# An Antibody Fv against a DUF5659 Domain-Containing Protein

The target is the DUF5659 domain-containing protein from *Desulfosarcina alkanivorans*. Residues are numbered sequentially along each chain.

Target sequence: MSVQSQRLETTDIYKSAVFLCNGGRLAGVRFKERKRGIVSFLIEGDGILQVDLDYRNGSAQVNALQLRHTLNHLRDVLFTRLREQGERKHGNRTGGHRSGQAY

Starting Fv, VH and VL: VH: QVQLLESGGKLVKPGGSLRLSCAASGFSLSSSSMIWIRQAPGKGLEWISYISKSGDYIIYADSLMGRFTISRDNAKNSLYLQMNSLRTEDTAVYYCAREHVGKDKDTGQLKYDVHWGQGTLVTVSS VL: DIVMTQSPLSLPVTPGEPASISCRSSQSLLFELGMQLLEWYLQKPGQSPQLLIYLASTRASGVPDRFSGSGSGTDFTLKISRVEAEDAGVYYCMQSFDHPPTFGGGTKVEIK

In silico complex, binder last:
């Protein structure tokens, strides 16, 4: 079985939550401009490009309670990455400055 | 019980070097991000360095101007701060601290704690 | 670096009375989903600092409910509804929005 998961990167946390409610998974978080509080979400899954289209045209549907739980989960993920886990997936930058961002 | 114990603080002449240690118990150092904070005598708190849980993300305060290096040894469960080219302005109590994000057992809600060591005094004087 | 400004610098308080400490940041600390990335610490005389409040208003474990945090954006307040003798010490706010995290200058609470 060889199914290629589709990928999408977005800075829209609500779109990200809609993807997660519709079978997508969070593959990473990237702090694009930490100073301005800008993060992006890498989403993977089957059919996420169709969900993206549905979201943009206003026809995406989600269970309301599931959306609430998904947004709470994303908040917890972001807080945890800011404190304990955040940063790049791999690569070790050394020196007296920031080493990177996580996805 | 989580405990952090700094050691290695002593009197050093300007231009000297010193390595501080922070021994951790009650948790695995590899499971937490760690911080060094200092406090000059009679002064406020100054954050100086951070190492992420994975070790891939290391930050220093710009005021250090590349003179300090944070590192850790997971086998010894210890955090280190190598301090070079010491100046009188580096005189301070140095604390290590651990950040921990967990969940409240009863509610399942996110819970954040910061655990501080006792501090170790570094004095830089002629 | 984000500059954190506290007031007052010193706050003498009679036991049983309220206390209020102000913290102002040089930029907004508002992050995604309403998170305000502001912490409060207390350093009692002769002790290491301890976390009181995180996310501007969430009390850390074991912190009495007489401590409360509020505010948003750039203006934050720590309140103690009825000061007790063990509340004496220096209070620091700290932003955790950007690296490096930075502390306010401290507010010394003294019991009269």
């Amino acid at each position: 079985m060889s199914v290629q998961s589709q990928r999408l990167e977005t800075t829209d946390i609500y779109k990200s939550a809609v993807f997660l409610c519709n079978g997508g998974r969070l593959a990473g978080v990237r702090f694009k401009e930490r100073k301005r509080g800008i993060v992006s979400f890498l989403i993977e899954g089957d059919g996420i490009l169709q969900v993206d289209l549905d979201y943009r045209n206003g026809s995406a549907q989600v269970n309301a309670l599931q959306l609430r739980h998904t947004l709470n989960h994303l908040r917890d993920v972001l807080f945890t990455r800011l404190r304990e886990q955040g940063e790049r997936k791999h690569g070790n930058r050394t020196g007296g400055h920031r080493s990177g961002q996580a996805y | 019980q989580v405990q952090l114990l700094e050691s290695g603080g002593k009197l050093v002449k300007p231009g000297g070097s010193l390595r501080l240690s922070c021994a951790a118990s009650g948790f695995s150092l590899s499971s937490s991000s760690m911080i060094w904070i200092r406090q000059a005598p009679g002064k406020g708190l100054e954050w100086i360095s951070y190492i992420s849980k994975s070790g891939d993300y290391i930050i220093y305060a710009d005021s250090l101007m590349g003179r300090f290096t944070i590192s850790r040894d997971n086998a010894k469960n210890s955090l280190y701060l190598q301090m070079n080219s010491l100046r009188t302005e580096d005189t301070a109590v140095y604390y290590c601290a651990r950040e921990h994000v967990g969940k409240d057992k009863d509610t399942g809600q996110l819970k954040y704690d910061v655990h501080w060591g006792q501090g170790t005094l570094v004095t830089v004087s002629s | 670096d984000i500059v954190m400004t506290q007031s007052p610098l010193s706050l003498p308080v009679t036991p049983g009375e309220p206390a209020s400490i102000s913290c102002r940041s040089s930029q907004s600390l508002l992050f995604e989903l309403g998170m305000q990335l502001l912490e409060w610490y207390l350093q009692k005389p002769g002790q290491s600092p301890q976390l009181l409040i995180y996310l501007a208003s969430t009390r850390a474990s074991g912190v009495p409910d007489r401590f409360s945090g509020s505010g948003s954006g750039t203006d934050f307040t720590l309140k103690i509804s009825r000061v007790e003798a063990e509340d004496a010490g220096v209070y620091y706010c700290m932003q955790s929005f950007d690296h490096p995290p930075t502390f306010g200058g401290g507010t010394k609470v003294e019991i009269k």

Every structure and binding effect described here is a computational prediction, not a laboratory measurement.

## 1. VL Glu32→Pro

The first round makes a single mutation in CDR-L1, VL Glu32→Pro. In the starting design, VL Glu32 packs against Ile13, Val39 and Leu78 of the target, all of them apolar.

The mutant outperforms the starting design in silico and becomes the parent. VL Pro32 now rests on target Gly37, and the binder settles into a somewhat different pose, in which VH Ser33 and VH Val101 lose their contacts with target Glu84. A likely reason for the gain is that a negative charge no longer sits among greasy side chains.

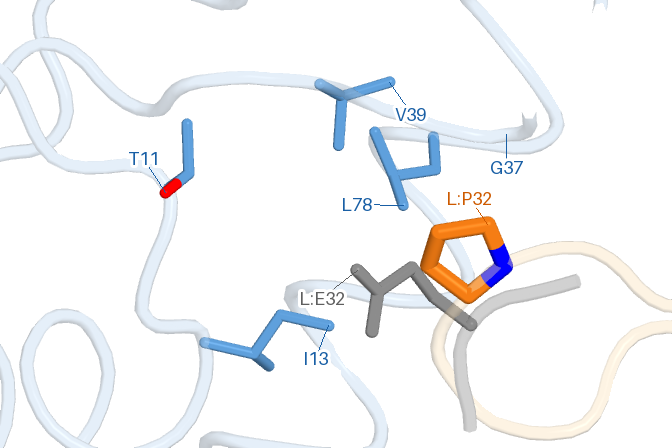
Close-up of VL Glu32→Pro, with the old side chain in gray, the new one in orange and target residues Thr11, Ile13, Gly37, Val39 and Leu78 in blue. Throughout, dashed lines are the polar contacts of just the one model drawn; only those that persist from model to model count as bonds in the text.

## 2. VH Lys53→Asn + VH Asp56→Trp + VL His99→Tyr

Two of these mutations fall in CDR-H2 and one in CDR-L3. In the parent, VH Lys53 packs on target Glu84, VH Asp56 has only marginal contact with target Lys89, and VL His99 packs on target Arg34.

The triple mutant is predicted to weaken binding, so the parent stays. VH Asn53 forms a backbone-to-backbone hydrogen bond with target Glu84 and leans on Gln85, VH Trp56 finds little beyond a glancing contact with Ser99, and VL Tyr99 keeps its place on Arg34. Losing the positive charge of VH Lys53 beside the acidic Glu84 may contribute, though the three changes cannot be separated.

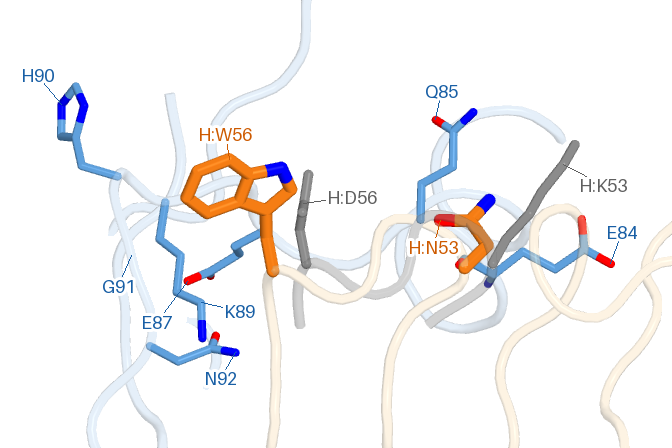
Close-up of VH Asp56→Trp and VH Lys53→Asn, with target residues Glu84, Gln85, Glu87, Lys89, His90, Gly91 and Asn92.

## 3. VH Tyr50→Asp + VL Pro32→Thr + VL Leu33→Lys

In the parent, VH Tyr50 in CDR-H2 hydrogen-bonds to the backbone of target Arg83 and Gln85 and packs on Arg83. In CDR-L1, VL Pro32 rests on target Gly37, while VL Leu33 packs against Ile13, Leu74 and Arg75.

By the score this variant is far inferior, and the parent is kept. The model cannot place it reliably on the target, so there are no new contacts to interpret. One plausible contributor is VL Lys33, which would bring a positive charge to a site lined by Ile13 and Leu74 and already next to the positive Arg75.

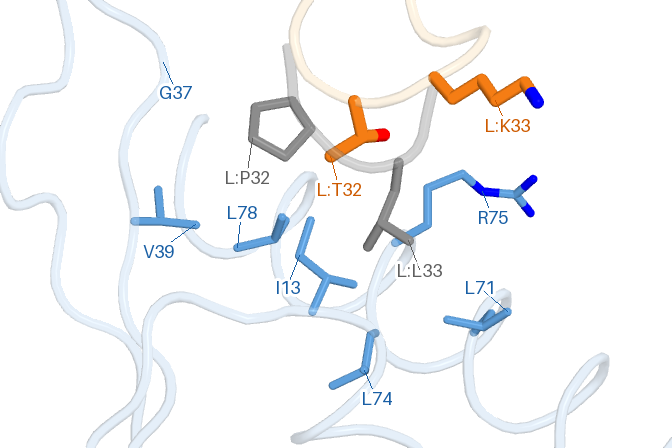
Close-up of VL Leu33→Lys and VL Pro32→Thr, the variant laid onto the earlier design's pose, with target residues Ile13, Gly37, Val39, Leu71, Leu74, Arg75 and Leu78.

## 4. VL Glu39→Gln

This round tests one position alone. VL Glu39, at the far end of CDR-L1, forms a salt bridge with target Arg83 in the parent.

The modelled interface deteriorates sharply, and the parent is retained. VL Gln39 makes no lasting contact with the target. Glutamine is close to glutamate in size but carries no charge, so the loss probably reflects the missing attraction to Arg83. Because nothing else changes, the effect belongs to this mutation.

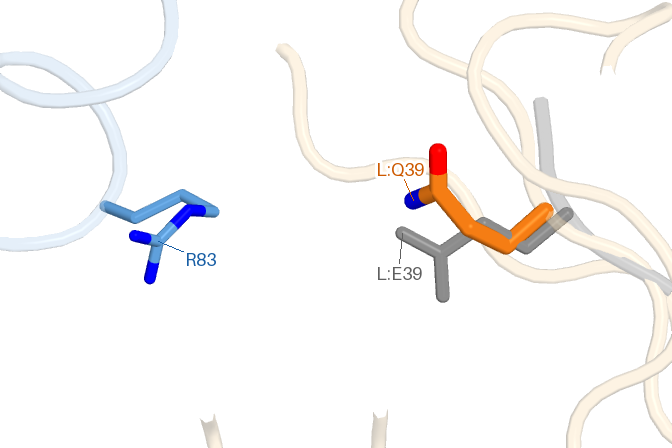
Close-up of VL Glu39→Gln, with target residue Arg83.

## 5. VH Tyr57→Asp + VL Phe31→Tyr + VL Phe97→Tyr

VH Tyr57 in CDR-H2 packs on target Gln85 and Gly86 in the parent. VL Phe31 in CDR-L1 lies against the target's own Phe31 and its Gly37, Val39 and Leu82. VL Phe97 in CDR-L3 packs on target Lys35, and its backbone hydrogen-bonds to Arg34.

Together the three mutations are predicted to strengthen binding, and all three pass into the new parent. VH Asp57 forms a salt bridge with target Arg88 and a hydrogen bond to the backbone of Gly86. VL Tyr31 keeps its predecessor's contacts, adds Leu78 and hydrogen-bonds to the backbone of Arg34; VL Tyr97 does the same to the backbone of Lys35. The two tyrosines probably help by keeping an aromatic ring while adding a polar hydroxyl. The salt bridge from VL Glu39 to Arg83 is absent from this pose, so the improvement comes despite a loss.

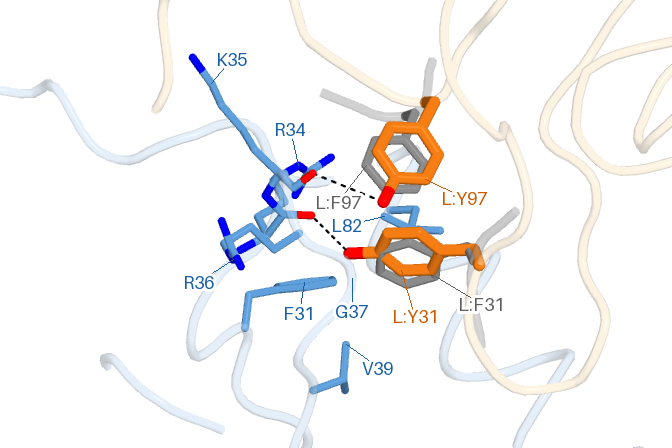
Close-up of VL Phe31→Tyr and VL Phe97→Tyr, with target residues Phe31, Arg34, Lys35, Arg36, Gly37, Val39 and Leu82.

## 6. VH Val101→Trp + VH Leu110→Lys + VL Ser96→Tyr

Two CDR-H3 residues and one in CDR-L3 change. In the parent, VH Val101 packs on target Thr80 and Arg83, VH Leu110 packs on Asp76 and Phe79, and the backbone of VL Ser96 hydrogen-bonds to Arg83.

The variant underperforms the parent badly in silico and is set aside. VH Trp101 moves onto target Asp76 and Phe79 and hydrogen-bonds to Thr80, VL Tyr96 packs on Phe79 and Arg83, and VH Lys110 is left without a stable partner. The pose shifts, restoring the VL Glu39 salt bridge with Arg83 but losing the hydrogen bond from VH Ser33 to that residue's backbone. Replacing the apolar VH Leu110 with a charged lysine next to Phe79 may be part of the cause.

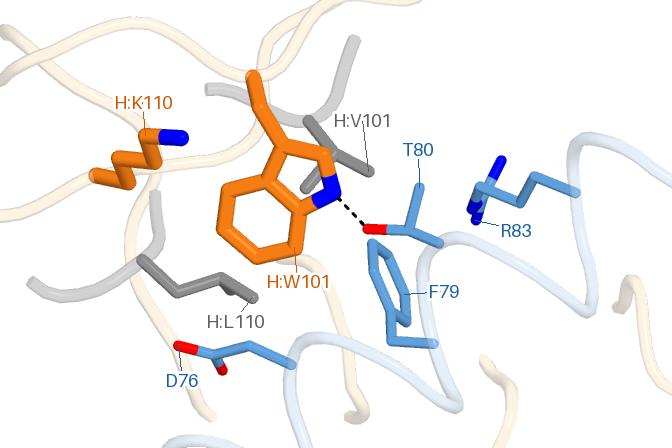
Close-up of VH Val101→Trp and VH Leu110→Lys, with target residues Asp76, Phe79, Thr80 and Arg83.

## 7. VH Ser52→Tyr + VL Leu33→Phe + VL Pro101→His

VH Ser52 in CDR-H2 only grazes target Glu84, Gln85 and Gly86 in the parent. VL Leu33 in CDR-L1 packs on Ile13, Leu74, Arg75 and Leu78, and VL Pro101 in CDR-L3 has no stable contact.

This combination is superior by the score, and all three mutations are carried into the new parent. VH Tyr52 packs across target Arg83, Glu84, Gln85 and Gly86. VL Phe33 keeps every contact of the leucine and adds Phe41, while VL His101 comes only marginally near Arg83. The larger aromatic side chains likely fill more of the surface, although the trio does not show which one matters.

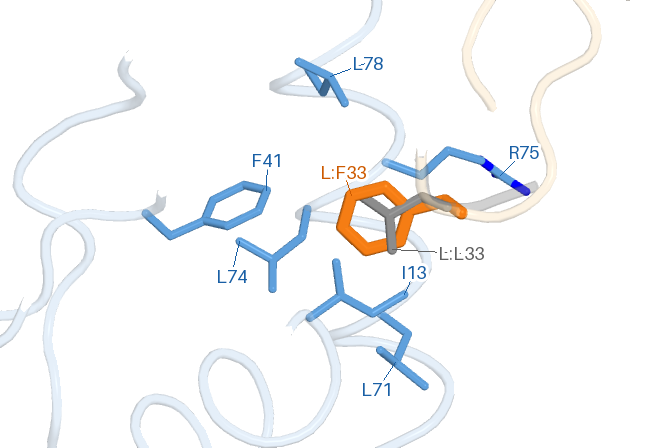
Close-up of VL Leu33→Phe, with target residues Ile13, Phe41, Leu71, Leu74, Arg75 and Leu78.

## 8. VH Asp57→Asn + VH Glu99→Ile + VL Leu37→Ile

In the current parent, VH Asp57 packs on target Gly86, VH Glu99 in CDR-H3 forms a salt bridge with Arg83, and VL Leu37 in CDR-L1 packs on Leu82.

Predicted binding is essentially unchanged, and the parent stays as it was. VH Asn57 still packs on target Gly86 and hydrogen-bonds to the backbone of Glu87. VH Ile99 packs on Arg83 without the salt bridge, and VL Ile37 remains on Leu82, as expected for a side chain of similar size and polarity. Any cost of losing the charge at VH Glu99 may be offset elsewhere, but the contacts do not settle this.

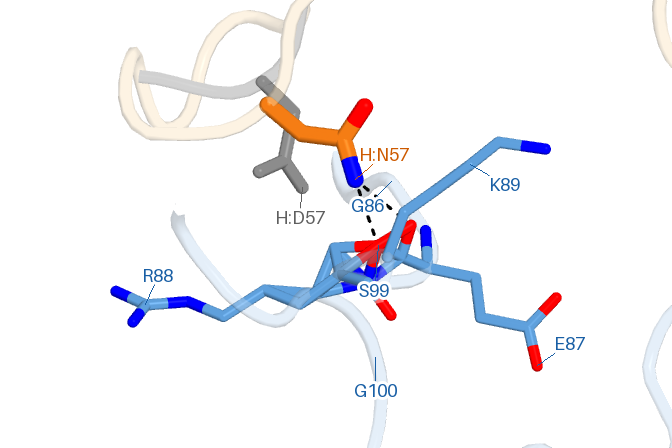
Close-up of VH Asp57→Asn, with target residues Gly86, Glu87, Arg88, Lys89, Ser99 and Gly100.

## 9. VH Val101→Lys + VL Pro32→Met + VL Phe33→Leu

VH Val101 packs on target Phe79, Thr80 and Arg83 in the parent. VL Pro32 touches Gly37 and Leu78, and VL Phe33 packs on Ile13, Phe41, Leu74, Arg75 and Leu78.

The mutations are predicted to diminish binding by a large margin, and none is kept. VH Lys101 holds on to target Thr80 alone. VL Met32 packs on Val39, Phe41 and Leu78, but VL Leu33 no longer reaches Phe41 or Leu78. A lysine at VH 101 is a doubtful fit because it puts a positive charge near Arg83, where an apolar side chain had been.

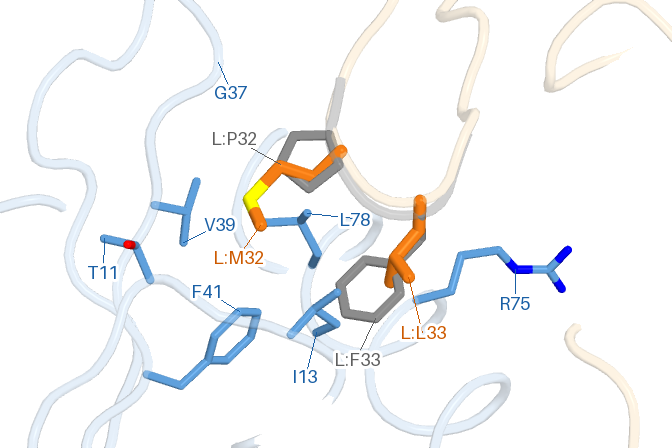
Close-up of VL Phe33→Leu and VL Pro32→Met, with target residues Thr11, Ile13, Gly37, Val39, Phe41, Arg75 and Leu78.

## 10. VH Val101→Ile + VH Leu110→Arg + VL Phe33→Tyr

The starting contacts at VH Val101 and VL Phe33 are those of the previous round, since the parent is the same. VH Leu110 packs on target Asp76 and Phe79.

The modelled interface again deteriorates greatly, and the parent holds. Yet the new side chains are well engaged. VH Ile101 adds target Glu84 to the valine's contacts, VH Arg110 gains a salt bridge with Asp76, and VL Tyr33 hydrogen-bonds to the backbone of Thr11 while losing Leu74. Elsewhere, VL Pro32, VL Met35 and VL Tyr97 each give up a contact. These contacts do not account for so large a drop; the added hydroxyl in VL Phe33's mostly apolar site is one possible factor.

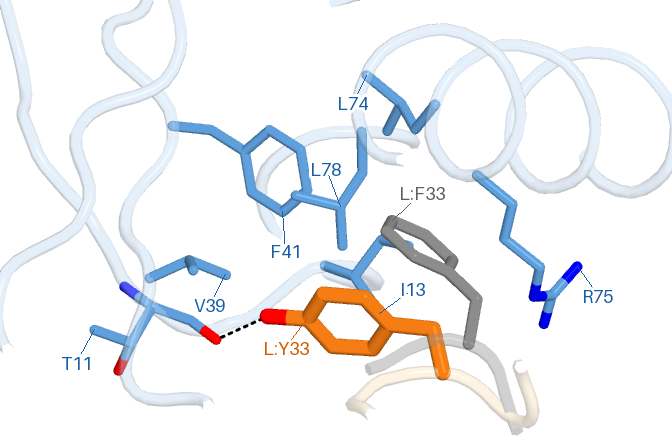
Close-up of VL Phe33→Tyr, with target residues Thr11, Ile13, Val39, Phe41, Leu74, Arg75 and Leu78.

## 11. VH Tyr50→Trp + VH Leu110→Arg + VL Tyr97→Ser

In the parent, VH Tyr50 hydrogen-bonds to the backbone of target Arg83, and VH Leu110 packs on Asp76 and Phe79. VL Tyr97 hydrogen-bonds to the backbone of Lys35 and Gly37 and packs on Lys35.

This variant is inferior by the score, and the parent remains. VH Trp50 packs on target Glu84, Gln85 and Gly86 but loses the hydrogen bond. VH Arg110 pairs with Asp76, although it also lies close to the like-charged Arg75. VL Ser97 has only slight contact with Arg34; serine is probably too small to replace the tyrosine's reach.

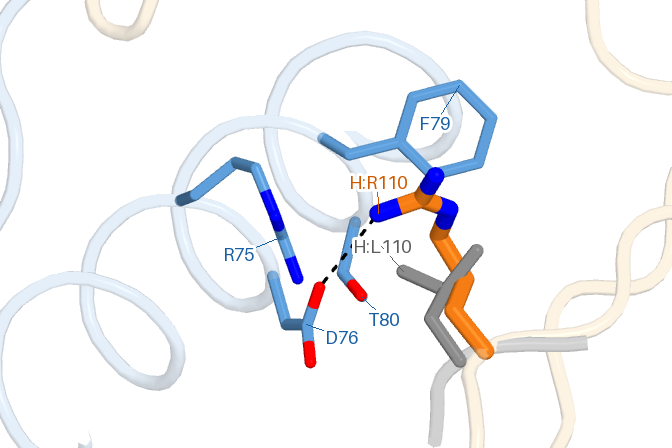
Close-up of VH Leu110→Arg, with target residues Arg75, Asp76, Phe79 and Thr80.

## 12. VH Tyr112→Leu + VL Pro32→Leu + VL Phe33→Leu

VH Tyr112 in CDR-H3 packs on target Phe79 and Arg83 and hydrogen-bonds to Arg83. VL Pro32 and VL Phe33 hold the parent contacts already described.

The three leucines are predicted to weaken binding, and the parent is unchanged. VH Leu112 keeps target Phe79 but loses Arg83. VL Leu32 gains Val39, while VL Leu33 gives up Phe41 and Leu78. Leucine has no hydroxyl with which to replace the hydrogen bond of VH Tyr112, which may explain part of the loss.

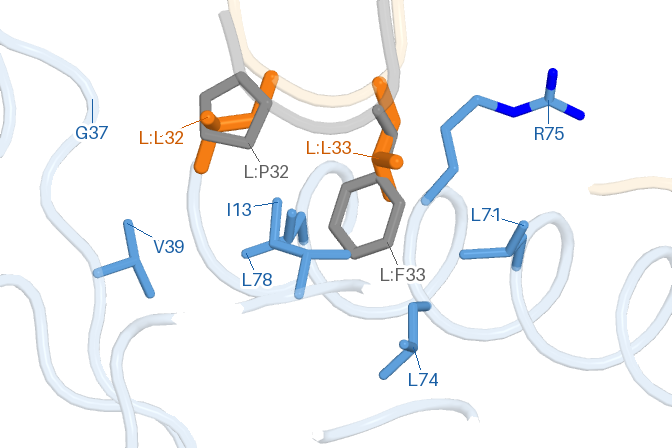
Close-up of VL Phe33→Leu and VL Pro32→Leu, with target residues Ile13, Gly37, Val39, Leu71, Leu74, Arg75 and Leu78.

## 13. VH Ser54→Thr + VL Tyr54→Lys + VL Asp98→Asn

In the parent, VH Ser54 in CDR-H2 hydrogen-bonds to the backbone of target Glu84 through both its side chain and its own backbone. VL Tyr54, a framework residue, is only marginally near Phe79, and VL Asp98 in CDR-L3 forms a salt bridge with Lys35.

The variant performs far below the parent in silico and is not adopted. VH Thr54 preserves both hydrogen bonds, and VL Lys54 gains a salt bridge with target Asp76. VL Asn98, however, has no stable contact, plausibly because it lacks the charge that paired with Lys35. VH Val101 and VH Leu110 also lose their packing on Phe79.

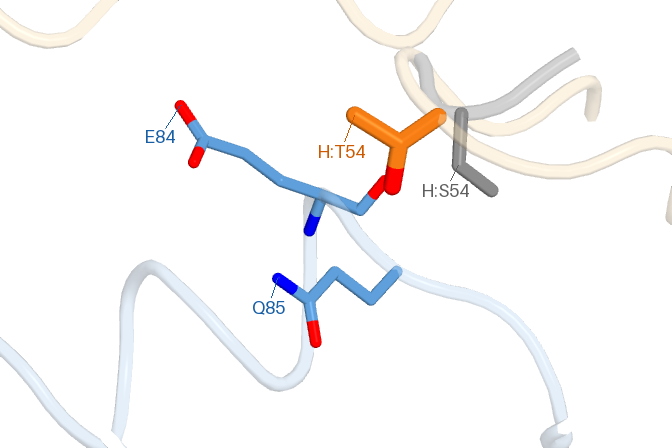
Close-up of VH Ser54→Thr, the old binder laid onto the new pose, with target residues Glu84 and Gln85.

## 14. VH Tyr52→Gly

This single mutation removes the whole side chain of VH Tyr52, which packs on target Arg83, Glu84, Gln85 and Gly86 in the parent.

The score hardly moves, and the parent is kept. VH Gly52 only brushes target Glu84, but VH Tyr50 now packs on Gln85 and Gly86. VH Lys53 also takes up a backbone-to-backbone hydrogen bond with Glu84, while VH Ser54 loses its own. The neighbors may compensate for the missing ring, so the broad contact of VH Tyr52 appears to be dispensable.

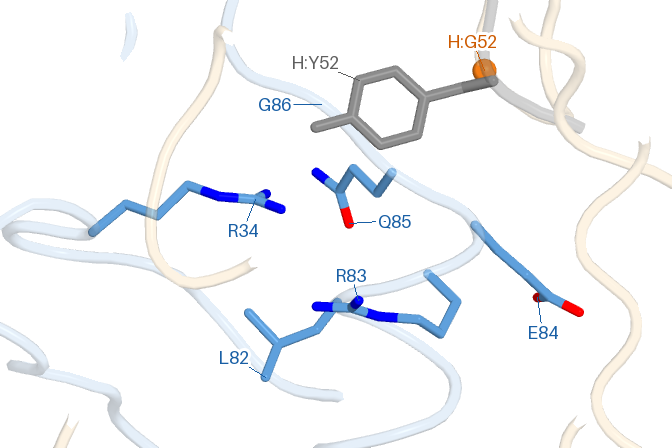
Close-up of VH Tyr52→Gly, with target residues Arg34, Leu82, Arg83, Glu84, Gln85 and Gly86.

## 15. VH Glu99→Tyr + VL Leu37→Lys + VL Glu39→Gly

VH Glu99 and VL Glu39 both form salt bridges with target Arg83 in the parent, and VL Leu37 packs on Leu82.

Predicted binding falls steeply, and the parent stands. The variant has no dependable modelled placement, so its contacts cannot be read. Removing both acidic partners of Arg83 at once is a reasonable explanation, though VL Lys37 may also contribute by replacing an apolar side chain at Leu82.

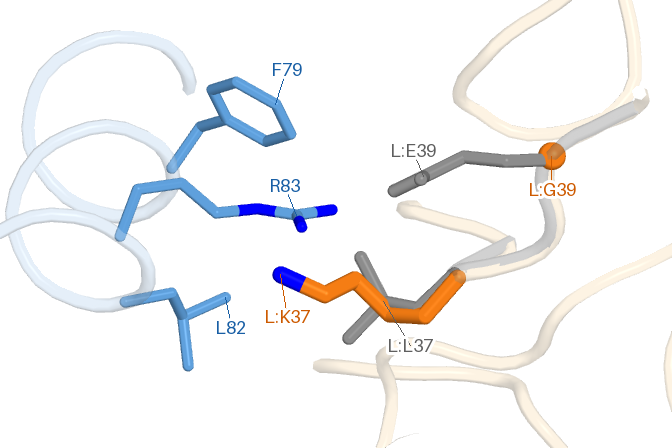
Close-up of VL Leu37→Lys and VL Glu39→Gly, the variant laid onto the earlier design's pose, with target residues Phe79, Leu82 and Arg83.

## 16. VH Tyr50→Gln + VH Leu110→Arg + VL Ser96→Lys

In the parent, VH Tyr50 hydrogen-bonds to the backbone of target Arg83, VH Leu110 packs on Asp76 and Phe79, and VL Ser96 hydrogen-bonds to Arg83.

The result is about level with the parent, which is not replaced. VH Gln50 has no stable contact. VH Arg110 keeps the leucine's packing and adds a salt bridge with target Asp76, again close to Arg75. VL Lys96 packs on Arg83 and hydrogen-bonds to it through its backbone. The new salt bridge may offset the contact lost at VH 50, but the combination leaves this open.

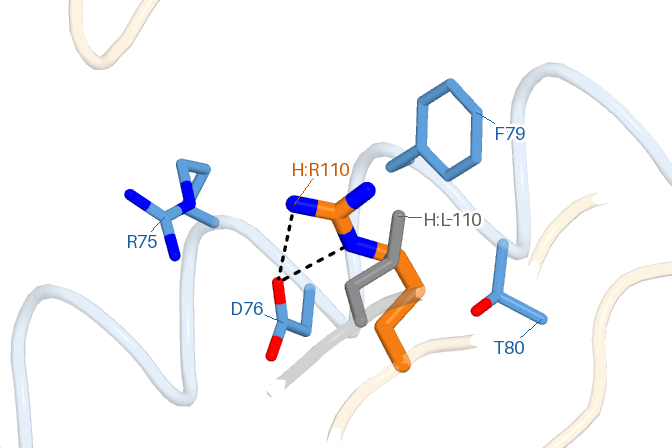
Close-up of VH Leu110→Arg, with target residues Arg75, Asp76, Phe79 and Thr80.

## The best design

The best design is the parent established in round 7. It carries VH Ser52→Tyr and VH Tyr57→Asp, with VL Phe31→Tyr, VL Glu32→Pro, VL Leu33→Phe, VL Phe97→Tyr and VL Pro101→His, and it is predicted to bind far better than the starting Fv.

Final Fv, VH and VL: VH: QVQLLESGGKLVKPGGSLRLSCAASGFSLSSSSMIWIRQAPGKGLEWISYIYKSGDDIIYADSLMGRFTISRDNAKNSLYLQMNSLRTEDTAVYYCAREHVGKDKDTGQLKYDVHWGQGTLVTVSS VL: DIVMTQSPLSLPVTPGEPASISCRSSQSLLYPFGMQLLEWYLQKPGQSPQLLIYLASTRASGVPDRFSGSGSGTDFTLKISRVEAEDAGVYYCMQSYDHPHTFGGGTKVEIK

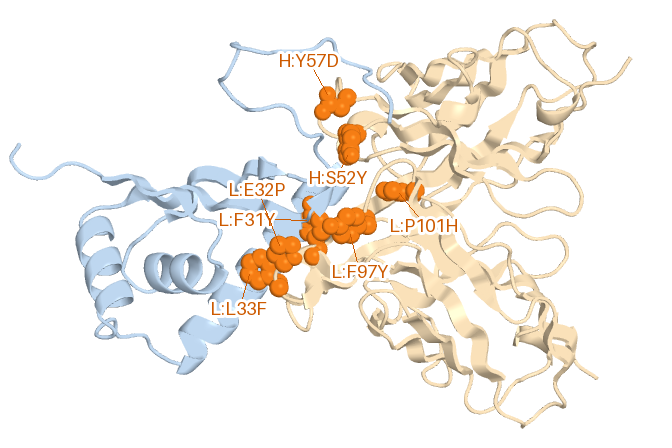
The whole final complex, with the target in pale blue, the binder in pale orange and the side chains that differ from the start as orange spheres.

## What this target wants from a binder

The predictions favor acidic side chains around target Arg83. VL Glu39 has the clearest support, since neutralizing it alone is very costly, although one improved pose lacks its salt bridge. VH Glu99 faces the same arginine, but isoleucine there is tolerated in combination. VL Asp98 plays a similar part opposite Lys35, with support only from a combined change.

The apolar patch of Ile13, Val39, Phe41, Leu74 and Leu78 favors uncharged CDR-L1 residues. Proline at VL 32 improves on glutamate by itself. Phenylalanine at VL 33 belongs to the best design, while lysine, leucine and tyrosine appear there only in weaker combinations. Tyrosines at VL 31 and VL 97 suit the neighboring strand, where they pair ring contacts with hydrogen bonds to the target's backbone.

Around Phe79, the predictions favor keeping VH Val101 small and apolar and VH Tyr112 aromatic with its hydroxyl, though neither was tested alone. At VH 110, leucine is the safer choice: lysine loses contact, while arginine can reach Asp76 but gives mixed results. In CDR-H2, VH Tyr52 can be cut back to glycine at little predicted cost, so broad contact alone is a poor guide to importance.

The main things to avoid are negative charge in the apolar patch, positive charge near Arg75 and Arg83 without an acidic partner, and the loss of the acidic residues that face Arg83.